The target was a cupin type-1 domain-containing protein from Pseudomonadota.

Target sequence: MAAALWFTTARLTIHLSQNDNADGLTLIEHHMAQGFAVPLHVHQDEDESFYILQGEVRMQIADEVRRLTPGDAITVPGGTPHSFRVVSPEARFLSMTTGGFEAMIRSLARPAETEGLPPQAEPTDAEVAALVAACAAHGIAFQGPAVA

Starting minibinder: MESKVTKYFKKFKDDGKKIDPEGAIRLSNALYLFIWYFGGPDDDDDDFLKNASKKKKKRLYRLLEKEIDEIEPDAAEEFKKKLKEFKKEFLK

Predicted starting complex, target first:
Amino acid sequence: MAAALWFTTARLTIHLSQNDNADGLTLIEHHMAQGFAVPLHVHQDEDESFYILQGEVRMQIADEVRRLTPGDAITVPGGTPHSFRVVSPEARFLSMTTGGFEAMIRSLARPAETEGLPPQAEPTDAEVAALVAACAAHGIAFQGPAVA
Amino acid sequence: MESKVTKYFKKFKDDGKKIDPEGAIRLSNALYLFIWYFGGPDDDDDDFLKNASKKKKKRLYRLLEKEIDEIEPDAAEEFKKKLKEFKKEFLK
């Protein structure tokens, strides 16, 4: 297995790098605590596909809200606003992208220092600014609050 | 139902896209990522701004100013004007 990374309050593993295959596919395993949420946003230059491994995720896609459980898969087309929230005690899922998302992750992620999730502390103002810049640089635009 | 903050900020962002579309994205990202990190789990952006302390509102304003400072100087002046209008409406 590839080495684990910490990104924000999530644990990520990049199993397949877009730079290592002809199709340019990134495959990332995400591990997140209850309540982890991402505000409503768009990936401007890629589709983002999801496959749920463990737990339950509430996902908003455009104006529709769905509950995803293990074995569920969905593709969010590029340009489509979406958000998710982990509603189970934890969640694990795969994401698949072909554009800027992997580079964004690698620009801010750090090697995991221990087993499990990173500290669940609030970021500093500097960490928030870094995430703002990294998302903008890699085609990720936020449009609204996270799904409830 | 779309929040007042999001509805107002969409107009701010749409006007800004005419000036510097990437700058508008940076400001929108700053707003929603700040609210995400420092709001309650059940708060939307209207609730966040209603309940936020003056200190949190000042921190948000400073983040937005910092993002404008990263924008091309000619466009930044117009974004500064729009940020002052946003502050009067939502960050007092």
């Amino acid at each position: 297995m590839a080495a684990a990374l910490w990104f924000t309050t999530a644990r990520l593993t990049i199993h397949l790098s877009q730079n290592d295959n002809a199709d340019g596919l990134t495959l990332i395993e995400h591990h997140m605590a209850q309540g982890f949420a991402v505000p409503l946003h768009v990936h401007q230059d890629e589709d983002e596909s999801f496959y749920i491994l463990q737990g339950e995720v509430r996902m908003q896609i455009a104006d529709e809200v769905r509950r995803l459980t293990p074995g569920d898969a969905i593709t969010v087309p590029g340009g489509t606003p979406h958000s998710f929230r982990v509603v189970s005690p934890e969640a694990r899922f795969l994401s698949m992208t072909t554009g800027g998302f992997e580079a964004m992750i690698r620009s801010l992620a750090r090697p995991a220092e221990t087993e499990g999730l990173p500290p669940q502390a609030e970021p500093t103002d500097a960490e928030v600014a870094a995430l703002v810049a990294a998302c903008a640089a890699h085609g990720i635009a936020f449009q609204g609050p996270a799904v409830a | 139902m779309e929040s007042k903050v999001t509805k107002y900020f969409k107009k701010f962002k749409d006007d800004g896209k005419k000036i510097d579309p990437e700058g508008a994205i940076r400001l929108s990202n700053a707003l929603y990522l700040f609210i995400w990190y420092f709001g309650g789990p059940d708060d939307d952006d209207d609730d966040f701004l209603k309940n936020a302390s003056k200190k949190k509102k000042k921190r948000l304003y400073r983040l937005l100013e910092k993002e404008i400072d990263e924008i091309e100087p000619d466009a930044a002046e117009e974004f500064k004007k729009k940020l002052k209008e946003f502050k009067k409406e939502f960050l007092k």

All structures and binding effects here were computed, not measured.

## Mutant 1: position 45

Swapping D to P at position 45 of the binder gave a predicted gain and set a new baseline. In helix 3, the aspartate had only grazed target P145, whereas proline packed against it, plausibly a better match for that nonpolar ring. Nearby, target R85 traded a hydrogen bond with the binder's P41 backbone for a salt bridge with binder D43.

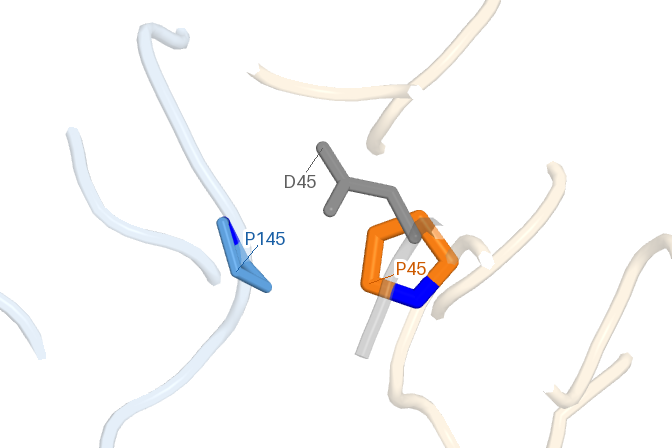
D to P at position 45 beside target P145, with the old side chain gray, the new one orange and the target blue. Each close-up shows one of several predicted models, with close polar atoms joined by dashes; the text follows the consensus of the predictions, so the two can differ.

## Mutant 2: position 29

N to E at position 29 was expected to hurt badly. From helix 2, the asparagine had hydrogen-bonded to the backbone of target I140 and F142. Glutamate's charged side chain cannot donate a hydrogen bond as an amide can, a likely cause, although the mutant could not be placed reliably on the target.

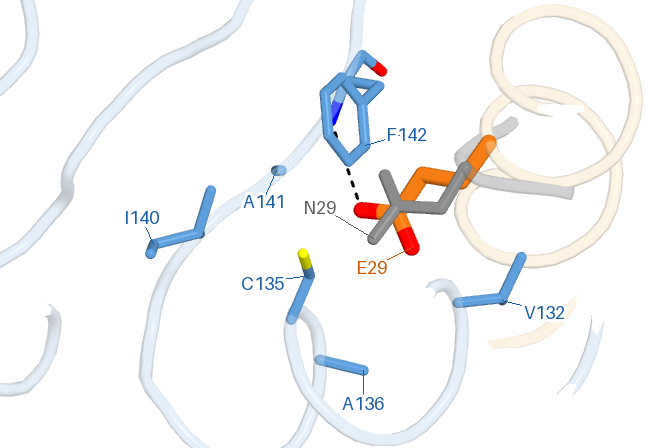
N to E at position 29, with target I140, A141 and F142.

## Mutant 3: positions 26 and 33

Combining R to Q at position 26 with L to S at position 33 produced a large predicted loss. Both sat in helix 2, but position 26 was marginal before and after. Binder L33 had rested against target L131, V132 and F142, while small, polar serine reached only F142. Lost hydrophobic packing was the likelier cause, though neither swap was tested alone.

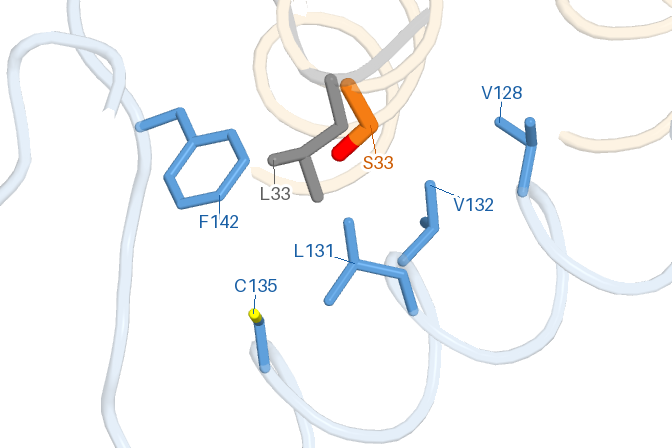
L to S at position 33, with target L131, V132 and F142.

## Mutant 4: positions 38 and 56

With F to W at position 38 and K to R at position 56, the design scored far below the baseline. In helix 2, tryptophan kept target V128 but exchanged E122 and P123 for D125. In helix 4, arginine preserved the salt bridge to target E122. The larger ring may have fitted poorly, but contacts also shifted elsewhere and the two effects could not be separated.

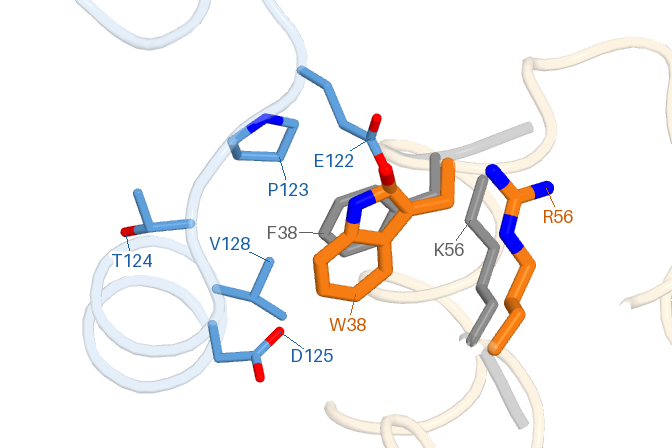
F to W at position 38 and K to R at position 56, with target E122, P123, D125 and V128.

## Mutant 5: position 43

D to S at position 43 was expected to reduce affinity. Neutral serine gave up this loop position's salt bridge to target R85. Binder D42 formed one instead, apparently without making up the difference, and binder W36 lost contact with target T8 and F36.

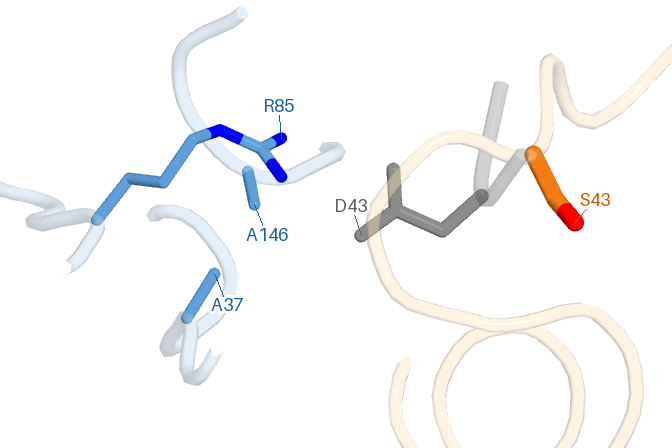
D to S at position 43, with target A37 and R85.

## Mutant 6: positions 29 and 33

The mutant carrying N to F at position 29 and L to V at position 33 was expected to be a much weaker binder. No trustworthy complex emerged. Phenylalanine's ring could not reproduce the asparagine's hydrogen bonds to the target backbone, and valine may have been too short to span target L131, V132 and F142.

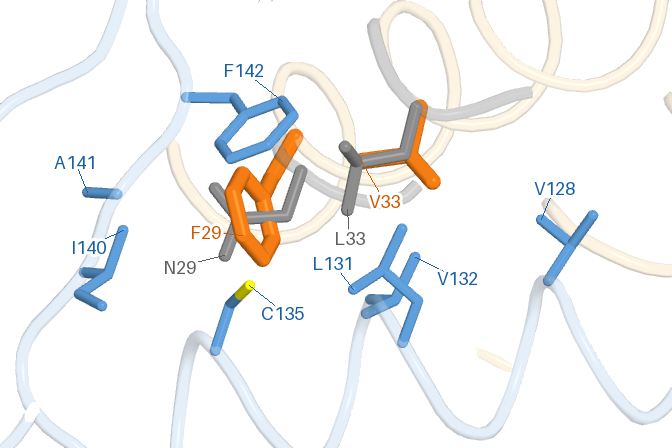
N to F at position 29 and L to V at position 33, with target L131, V132, I140 and F142.

## Mutant 7: positions 26 and 63

R to G at position 26, paired with L to A at position 63, was expected to hurt. Glycine lost the arginine's faint contacts and may have destabilized helix 2. In helix 4, alanine no longer reached target A129, and binder E67 lost its contact with target V132. Either swap could have been responsible.

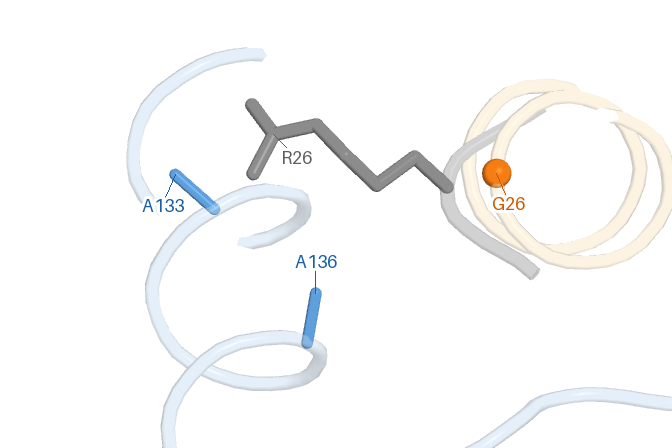
R to G at position 26, with target A133 and A136.

## Mutant 8: position 67

Changing E to M at position 67 brought a large predicted loss. The glutamate, in helix 4, had lain against target V132. Methionine might have seemed suited to that nonpolar neighbor, but the mutant's placement was too uncertain for contacts to explain the result.

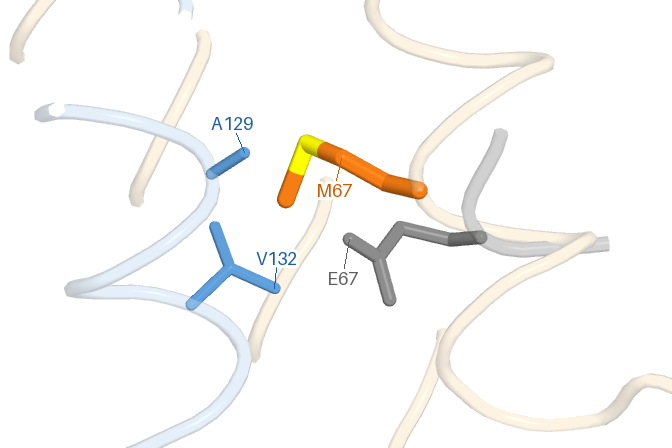
E to M at position 67, overlaid on the baseline's pose, with target A129 and V132.

## Mutant 9: positions 33 and 38

Together, L to I at position 33 and F to I at position 38 were expected to enhance affinity, and both entered the baseline. Binder I33 kept target L131, V132 and F142 and added C135. Binder I38 retained target E122, P123 and V128 with less bulk, while binder R59 gained a salt bridge to E122. Helix 2 may have settled more snugly against the target.

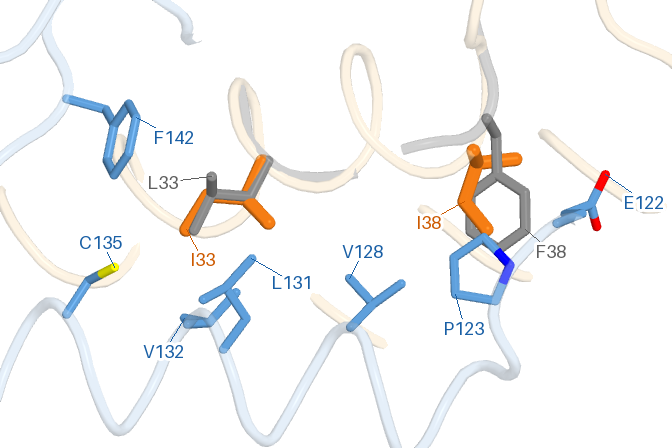
L to I at position 33 and F to I at position 38, with target E122, P123, V128, C135 and F142.

## Mutant 10: position 37

The swap of Y to L at position 37 scored about level with the baseline and was not kept. This helix 2 position held on to target P123 and V128 but lost T8 and L131, suggesting that the aromatic ring's extra reach was dispensable.

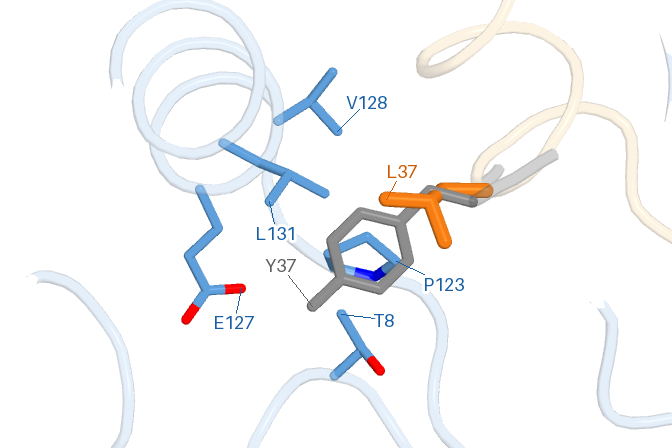
Y to L at position 37, with target T8, P123, V128 and L131.

## Mutant 11: positions 56 and 63

K to D at position 56 plus L to F at position 63 was expected to reduce affinity sharply. Phenylalanine extended the leucine's packing from target A129 to D125, V128 and V132, while binder E67 lost V132. The ring may have crowded the interface, or the new aspartate may have repelled target E122, which the lysine had brushed. Broader contact at one position did not guarantee improvement.

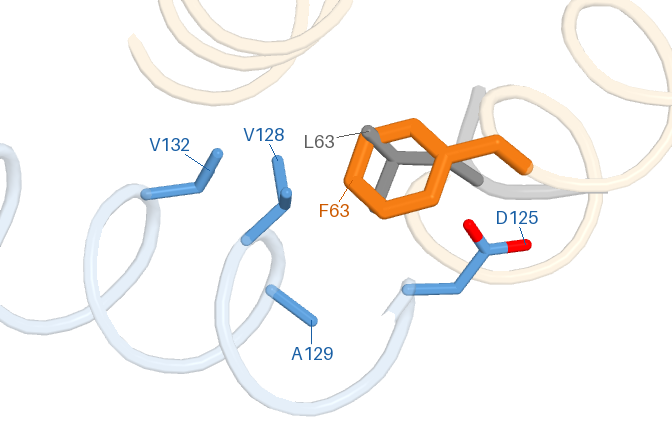
L to F at position 63, with target D125, V128, A129 and V132.

## Mutant 12: positions 9 and 45

A mutant with F to Y at position 9 and P to D at position 45 scored below the baseline. Position 9, in helix 1, had no stable target contact either way. Restoring aspartate removed the packing against target P145 and the bridge between binder D43 and target R85. This mirrored mutant 1, pointing to position 45 as the probable cause.

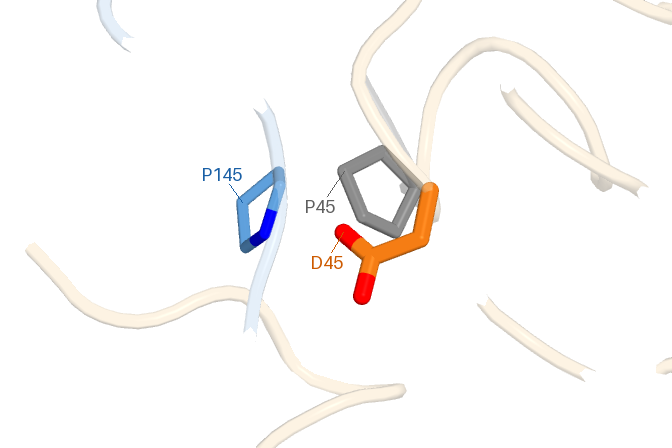
P to D at position 45, with target P145.

## Mutant 13: position 33

Reverting I to L at position 33 left predicted affinity essentially unchanged, and the baseline kept isoleucine. Leucine touched the same target residues, including C135. By inference, the gain in mutant 9 had come mainly from position 38.

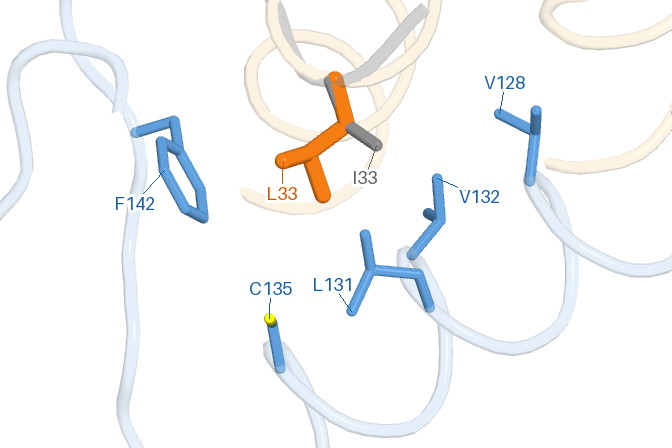
I to L at position 33, with target L131, V132, C135 and F142.

## Mutant 14: position 45

P to M at position 45 resulted in a predicted loss. Methionine did not maintain the contact with target P145, so nonpolar character alone seemed insufficient. Proline's advantage over both methionine and aspartate may have lain in its compact, rigid ring.

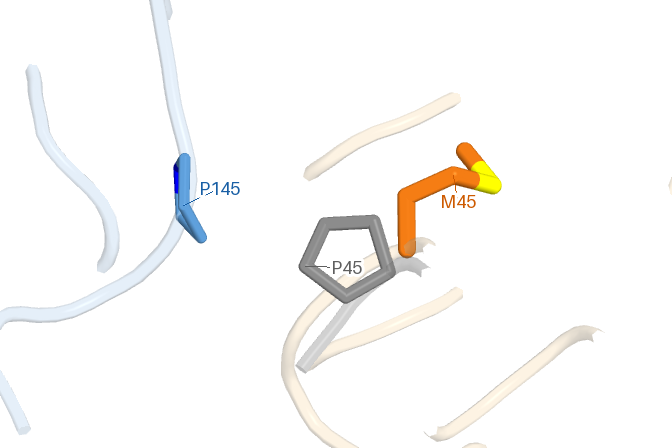
P to M at position 45, with target P145.

## Mutant 15: positions 13 and 62

The pairing of K to L at position 13 with R to E at position 62 was expected to help, and it became the baseline. In helix 1, the lysine had skimmed target F142 and Q143; in helix 4, the arginine had lightly touched target D125. Neither replacement made lasting contact with the target, so the contacts left this gain unexplained.

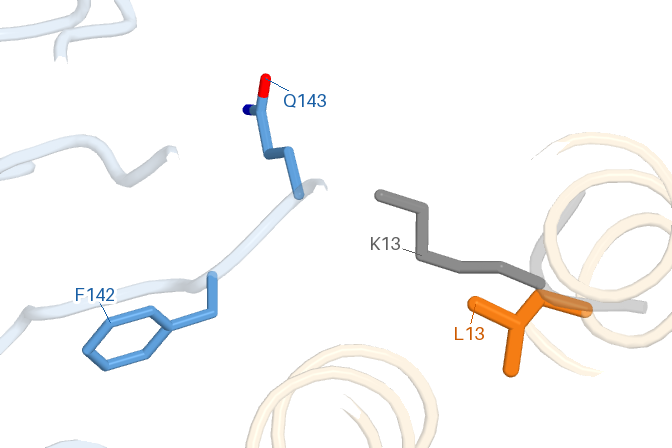
K to L at position 13, with target F142 and Q143.

## Mutant 16: positions 38 and 43

With I to A at position 38 and D to P at position 43, the mutant was expected to be a far weaker binder. Alanine lost target P123 and V128 and scarcely reached E122, while uncharged proline could not form the salt bridge to target R85. Both losses plausibly contributed.

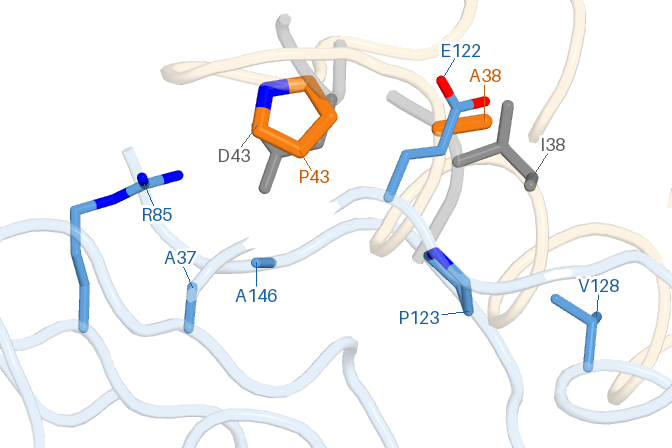
I to A at position 38 and D to P at position 43, with target R85, E122, P123 and V128.

## The resulting design

Mutant 15 was the best overall and scored far above the start, carrying L13, I33, I38, P45 and E62.

Final sequence: MESKVTKYFKKFLDDGKKIDPEGAIRLSNALYIFIWYIGGPDDDPDDFLKNASKKKKKRLYELLEKEIDEIEPDAAEEFKKKLKEFKKEFLK

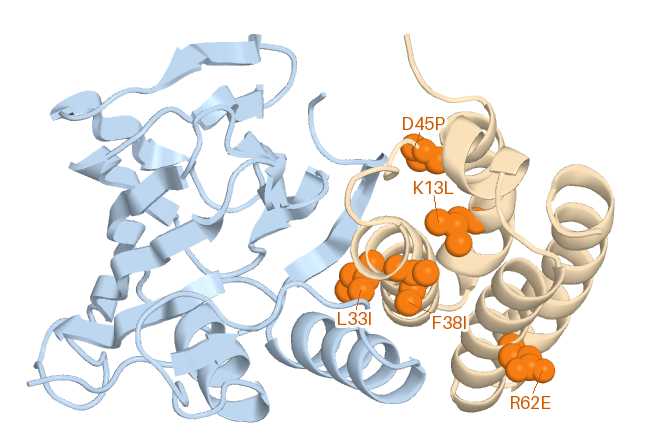
The final complex, with the target pale blue, the binder pale orange and side chains that differ from the start as orange spheres.

## What the predictions favored

Binder helix 2 carried most of the modelled interface. Its S28 and N29 hydrogen-bonded to the target backbone around F142, Y32 lay along target F142 to P145, and W36 bonded to the backbone of target A37. Of these binder residues, only N29 was varied, and the predictions favored its amide. They also favored leucine or isoleucine at position 33 and isoleucine at 38, and accepted tyrosine or leucine at 37.

Around that core, the preferred binder had aspartate at 43 for target R85 and proline at 45 for target P145. It kept L63 and E67 against the target helix and R59 beside acidic target E122 and D125. Binder L13 and E62 were favored as a pair, for unclear reasons.

The predictions argued against replacing binder N29, D43, P45 or E67. Less certainly, because those swaps came in pairs, they also disfavored shrinking position 33 and putting either alanine or a bulky aromatic at 38 or 63.